# Recognition of a Leifsonia EIIA Component by a Helical Minibinder

The target was the ascorbate-specific PTS system EIIA component from Leifsonia: MLPPLPERAIRLGATATDWRGAVRICGAALRDSGATTDVYTERMIGVIEEFGAYVVIAPGFALAHARPGSDVKTDGLAVVTLAEPVRFGHPHNDPVSVIIGLAVTTTDEHVGAVATLANVFNDGAVIPALAAASDDETVRELLGYTP

The starting design was a 71-residue minibinder: MKSDIDKMNVDELIEFIDEIMAEIFKKKMGIKAIVAKGVIKIFLVDLKMDGPDDKKLKKNKKMVKKLYKKL

The predicted pose of the binder on its target:
Amino acid sequence: MLPPLPERAIRLGATATDWRGAVRICGAALRDSGATTDVYTERMIGVIEEFGAYVVIAPGFALAHARPGSDVKTDGLAVVTLAEPVRFGHPHNDPVSVIIGLAVTTTDEHVGAVATLANVFNDGAVIPALAAASDDETVRELLGYTP
Amino acid sequence: MKSDIDKMNVDELIEFIDEIMAEIFKKKMGIKAIVAKGVIKIFLVDLKMDGPDDKKLKKNKKMVKKLYKKL
Repeated sequence: MLPPLPERAIRLGATATDWRGAVRICGAALRDSGATTDVYTERMIGVIEEFGAYVVIAPGFALAHARPGSDVKTDGLAVVTLAEPVRFGHPHNDPVSVIIGLAVTTTDEHVGAVATLANVFNDGAVIPALAAASDDETVRELLGYTP
Repeated sequence: MKSDIDKMNVDELIEFIDEIMAEIFKKKMGIKAIVAKGVIKIFLVDLKMDGPDDKKLKKNKKMVKKLYKKL
């Protein structure tokens, strides 16, 4: 089951010059929705700096996340689409147009959310449709949220 | 032939899953295989960050073996 995705956490057609900027937009969406503090944003960046672009799990798509911690106040999801795609450094899946930020309070919620997203993205049309979405309700529908 | 996956530590599993990903793209396998390998990589990096956990390591090995057999 996916965490809540409030409209404040959806940022369509955003502009970032690099992957750090893109992840910071995503982290700000999580923070503004009340899910996280700014510390979580820096932890997401730090994980990518240490372990590389492993978060880019499908062509065009990154799952920005860090481990549960005290900087996650409630479970939350954020969705950012980029006006121009950016490179994270993944050898096969770059460049990235869609970033989902995931913040969860428990490991079980983390495993569940990742599995749910994998099932959604097993449909090869979903990531391109997210990248092209022009309104929040289309994003929510593509990810399986009810109106 | 018996697989060496059972003998791998977390770092070796991470390197191995990266090699599997290269094969997926070389063979032009579909989106489901790409996503599955990406998810396993996330869980292996999670395990590396959390520290030693034999139960989680065994679970991750099962996932890697299942996906490797589909290549």

The target's site combined a nonpolar helical surface (V111, V114, A118, F121), an aromatic patch (F51, Y54), a polar region around H65, R67 and H110, and a loop bearing H92. The binder laid its second helix across this site, while its first helix reached the loop.

All structures and outcomes described here were computed, and none was tested by experiment. Each candidate was made from, and compared with, the best design so far, called the parent sequence. Edits always refer to binder residues.

## 1. I42W

Variant I42W was predicted to be a severely compromised binder. The isoleucine had rested against target Y54, I57 and H65. Tryptophan kept these partners, reached H110 and V114, and hydrogen-bonded to the L63 backbone, but binder D46 lost its salt bridge to target R67. The bulky ring may have gained its contacts at that ion pair's expense.

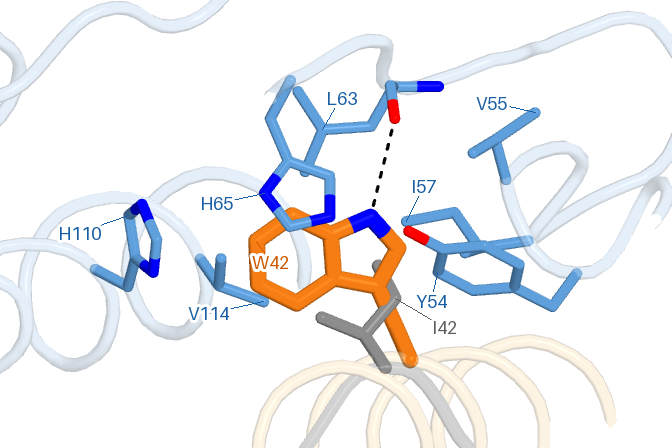
I42W beside target Y54, I57, L63 and H65, with the old side chain gray, the new one orange and target residues blue. Throughout, dashed lines are the polar contacts of just the one model drawn; some don't hold up in repeat predictions, and the text doesn't count them.

## 2. F25T+G38M

With F25T+G38M in place, the binder was predicted to fall far short of the parent sequence. Binder F25 had lain against target H92, and G38 had grazed I57. The candidate could not be placed reliably on the target, so either the lost ring or the added bulk could have been responsible.

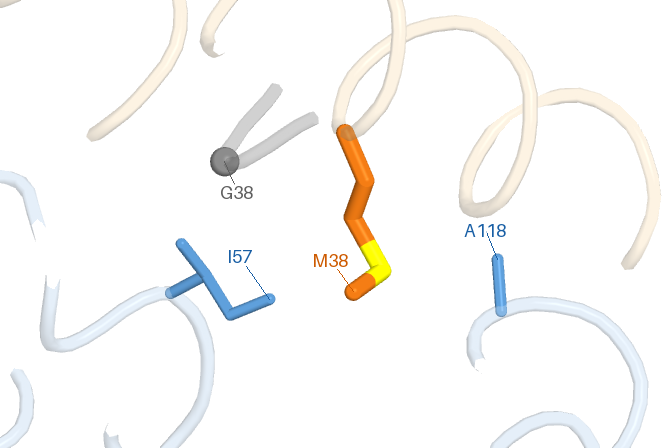
G38M with target I57 and A118.

## 3. F25N+G38D

The binder was changed by F25N+G38D, and the predicted result was severe impairment. Again no dependable binding arrangement emerged. Placing a carboxylate beside the target's nonpolar I57 could be costly, although the simultaneous loss of the ring against H92 left the cause open.

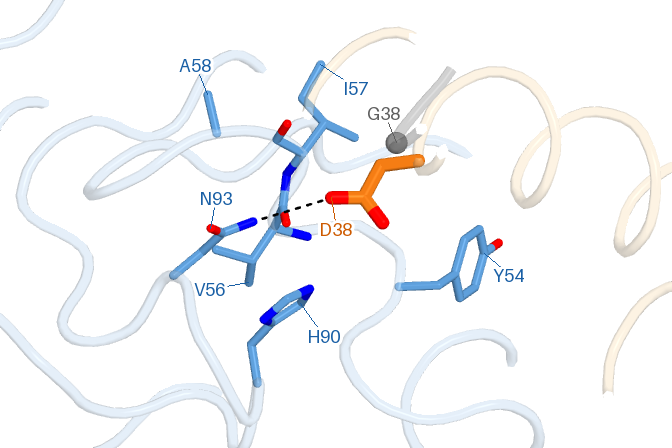
G38D near target Y54, I57, A58 and N93.

## 4. F25H

In the F25H variant, the binder's modelled hold on the target was stronger. Histidine preserved the contact with target H92, and binder M21 additionally reached H90. A smaller, more polar ring plausibly suited this histidine-bearing loop better. The candidate became the parent sequence.

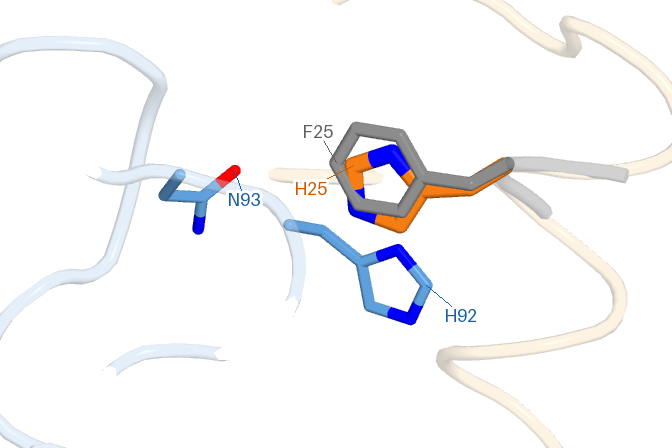
F25H with target H92 and N93.

## 5. A22S+M49Q

A22S+M49Q had an essentially neutral influence on predicted binding. Serine, like alanine, only brushed target H92, while glutamine took over methionine's contacts with F51 and R67. Both replacements roughly preserved size and added no charge, which may explain the tolerance. Neither was carried forward.

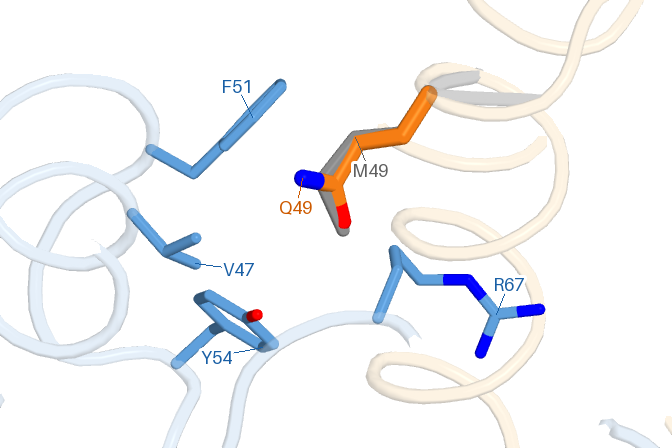
M49Q among target V47, F51, Y54 and R67.

## 6. I34F+K56R

Variant I34F+K56R behaved in the model as a compromised binder. Isoleucine had sat against target P59, whereas phenylalanine only skimmed I57, P59 and N93. Arginine at 56 kept a positive charge near target R67. Looser packing at 34 was a plausible cause, but the edits were not separated.

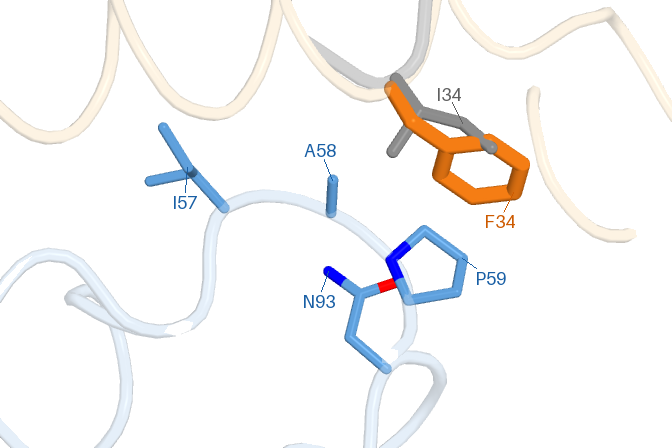
I34F beside target I57, P59 and N93.

## 7. H25Q+M49D

With H25Q+M49D in place, predicted binding dropped far below that of the parent sequence. Glutamine still met target H92, but binder M21 lost H90. Aspartate at 49 retained F51 and formed a salt bridge with target R67, yet also lay near the target's negatively charged E50. Repulsion there, the missing ring at 25, or both may have outweighed the new ion pair.

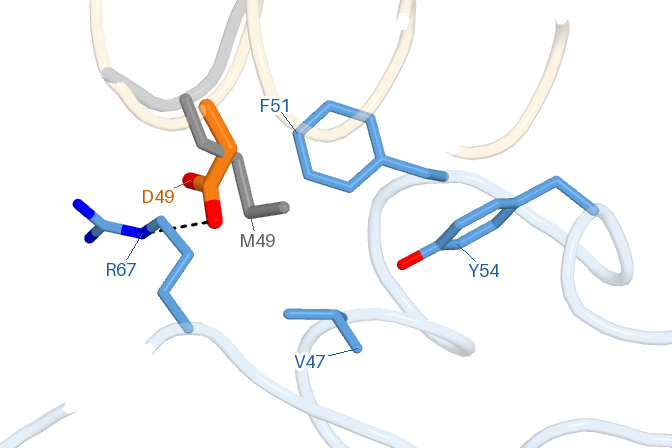
M49D among target V47, F51, Y54 and R67.

## 8. K32R+D46Q

The pair K32R+D46Q led to a predicted impairment of binding. Arginine touched target N122 as lysine had. Glutamine kept the hydrogen bond to target H110 but gave up aspartate's packing and salt bridge with R67. The lost charge pairing was the likelier cause, though it was not isolated.

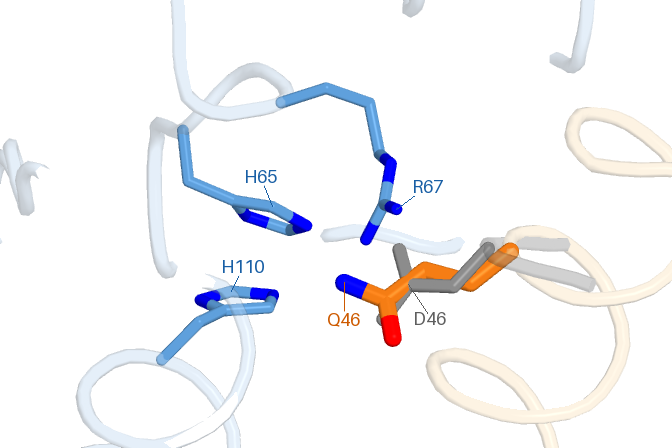
D46Q with target H65, R67 and H110.

## 9. K32L+F43I

In the K32L+F43I variant, the computed hold on the target was much weaker. Binder K32 had contacted target N122, and F43 had covered V111 and V114. Leucine is a less natural neighbor for an amide, and isoleucine has less reach than phenylalanine, but without a credible model of the complex neither explanation could be checked.

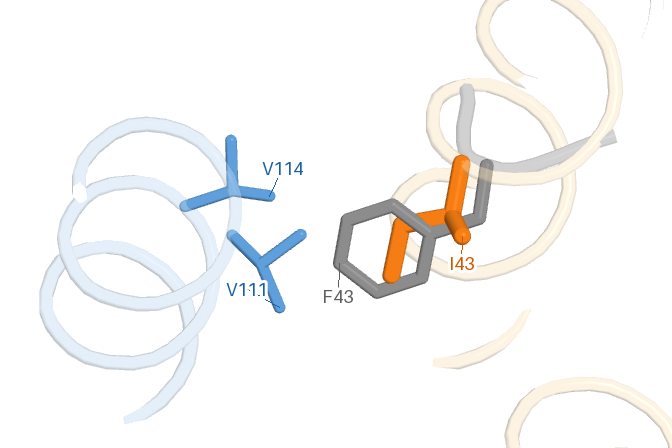
F43I with target V111 and V114.

## 10. M21I+D54E

M21I+D54E disfavored binding in the prediction. Methionine had spanned target H90 and H92, whereas the shorter, branched isoleucine scarcely reached H92, although binder H25 gained a hydrogen bond to N93. Binder position 54 made no lasting target contact in either form, which pointed tentatively to lost reach at 21.

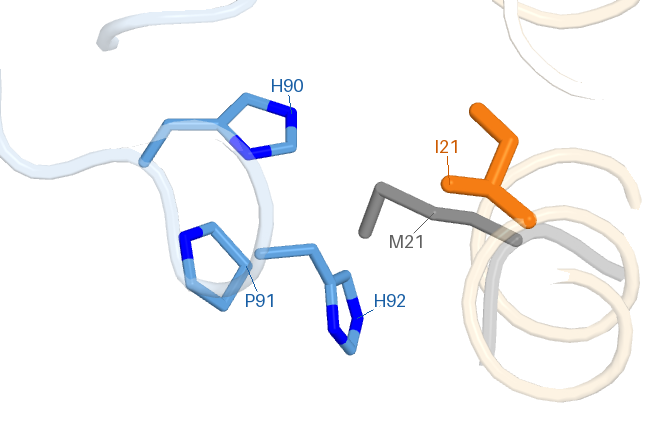
M21I beside target H90, P91 and H92.

## 11. M21R+F43Y

Variant M21R+F43Y was predicted to be an improved binder. Arginine lay along target P91 and H92, where methionine had met H90 and H92. Tyrosine retained phenylalanine's packing on target V111 and V114 and added a hydrogen bond to the V111 backbone, while binder I42 gained contact with V114. Either edit could have helped, and both joined F25H in the parent sequence.

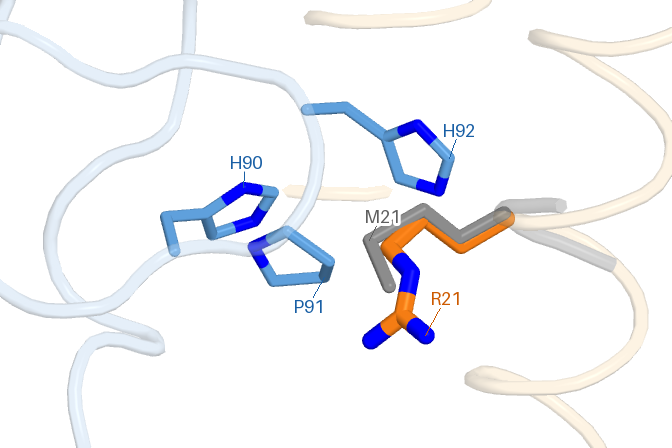
M21R beside target H90, P91 and H92.

## 12. V45Y

With V45Y in place, the binder was expected to underperform the parent sequence. Tyrosine met the same target rings as valine, F51 and Y54. Nearby contacts shifted, however: binder I42 traded V114 for L63, and M49 reached V47. The larger side chain may have nudged the helix out of its best fit.

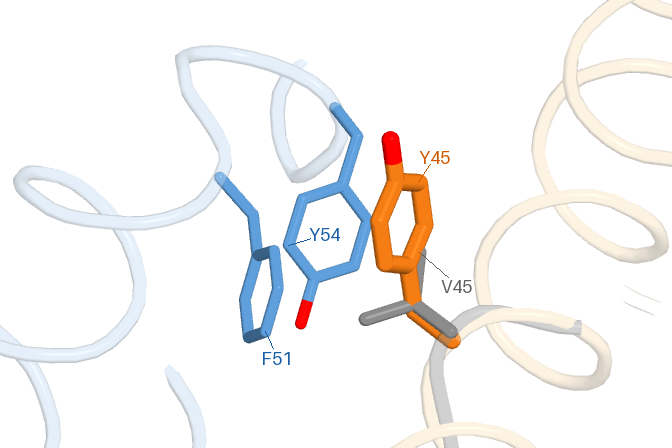
V45Y against target F51 and Y54.

## 13. V35Y+G38I

After V35Y+G38I, the predicted outcome was a large loss of binding. Valine had fitted against target A118 and F121, with glycine close to I57. Enlarging both positions on one helical face probably crowded the interface, but no trustworthy complex was obtained to show where.

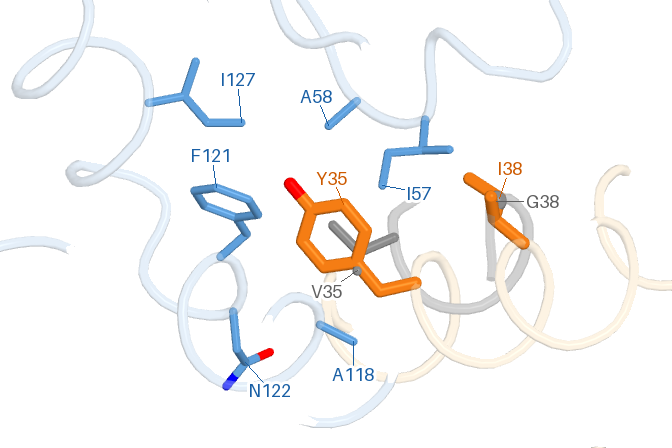
V35Y+G38I with target I57, A118, F121 and N122.

## 14. D4N

In the D4N variant, the modelled hold on the target was about the same. Neither residue at this binder loop position engaged the target steadily, so removing the charge presumably mattered little. The edit was not retained.

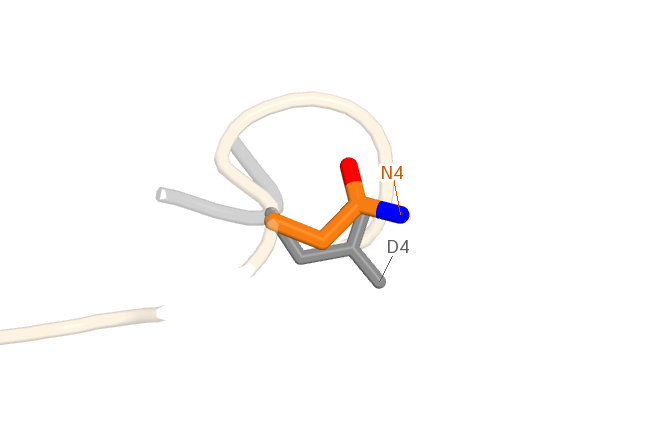
D4N, with no target residue close enough to be drawn.

## 15. V35S

V35S strongly disfavored predicted binding. Serine formed a hydrogen bond to target N122 but abandoned valine's packing against A118 and F121, while binder I31 shifted from G124 to N122. One polar link was apparently poor compensation for uncovering a hydrophobic patch.

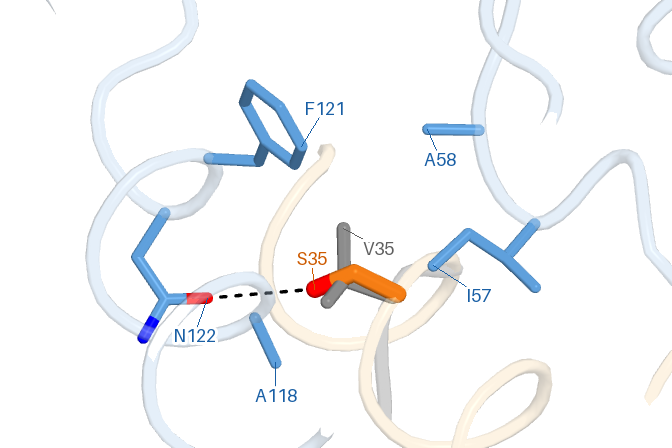
V35S with target A118, F121 and N122.

## 16. A22V

Variant A22V was a weaker binder in the model. Valine, like alanine, made only glancing contact with target H92, but binder R21 left P91 and H92 and hydrogen-bonded to H90 instead. The branched side chain may have disturbed its neighbor's fit, whereas the smaller serine had been tolerated alongside M49Q.

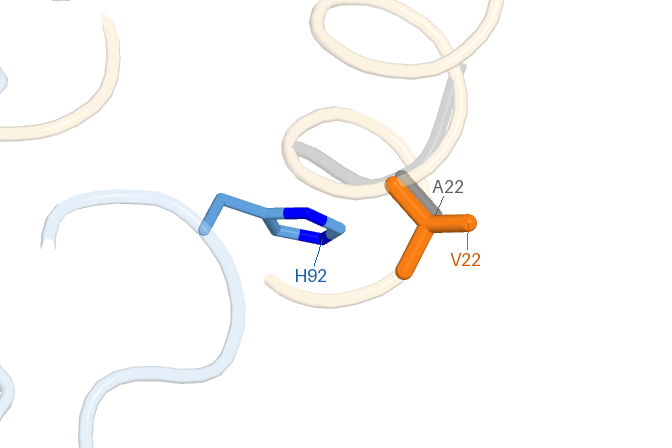
A22V near target H92.

## 17. K41T+Y43F

With K41T+Y43F in place, the binder was computed to trail the parent sequence. Threonine maintained lysine's contact with target Y54. Phenylalanine still covered V111 and V114 but lacked the backbone hydrogen bond, and binder I42 lost V114. This reversal of the changes seen in candidate 11 suggested a role for the hydroxyl, although K41T may have contributed.

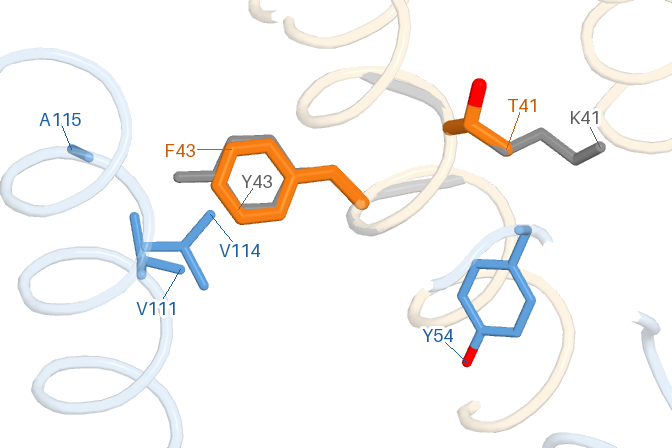
K41T+Y43F with target Y54, V111 and V114.

## 18. M49F

The binder was changed by M49F, with severe impairment as the predicted consequence. Phenylalanine kept methionine's contacts with target F51 and R67 and added V47, so the contacts alone did not explain the decline. A rigid ring may fit poorly where flexible methionine and glutamine were accommodated.

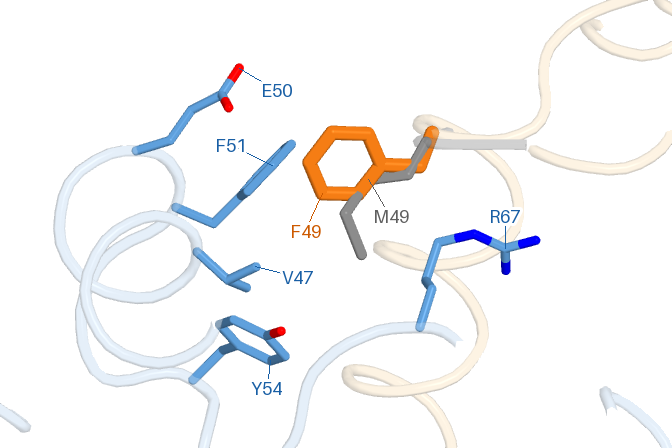
M49F among target V47, E50, F51 and R67.

## The resulting design and the target's preferences

The best design was candidate 11, which carried M21R+F25H+F43Y and was predicted to bind better than the starting design, with a confidently modelled interface: MKSDIDKMNVDELIEFIDEIRAEIHKKKMGIKAIVAKGVIKIYLVDLKMDGPDDKKLKKNKKMVKKLYKKL

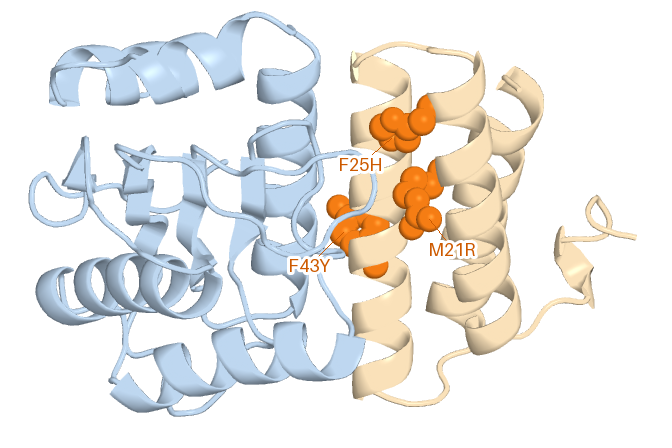
The final complex, with the target pale blue, the binder pale orange and side chains differing from the start shown as orange spheres.

The predictions favored a closely fitted second helix with compact hydrophobic side chains: binder V35 against target A118 and F121, I42 against Y54, I57 and H65, and V45 against F51 and Y54. Binder V39, never varied, covered target V114. Glycine appeared preferable at 38, though every replacement there came with another edit. At 43, the evidence leaned toward tyrosine, which combined packing with a hydrogen bond to the target's V111 backbone.

Around this core, the predictions favored an acidic residue at 46 to pair with target R67, and a flexible, uncharged one at 49. Facing the target's H92 loop, they favored histidine at 25, probably a long side chain at 21, and a small one at 22. The changes to avoid were large aromatic rings at 42, 45 or 49, a small polar residue at 35, and new contacts gained at the cost of established packing or the D46 salt bridge.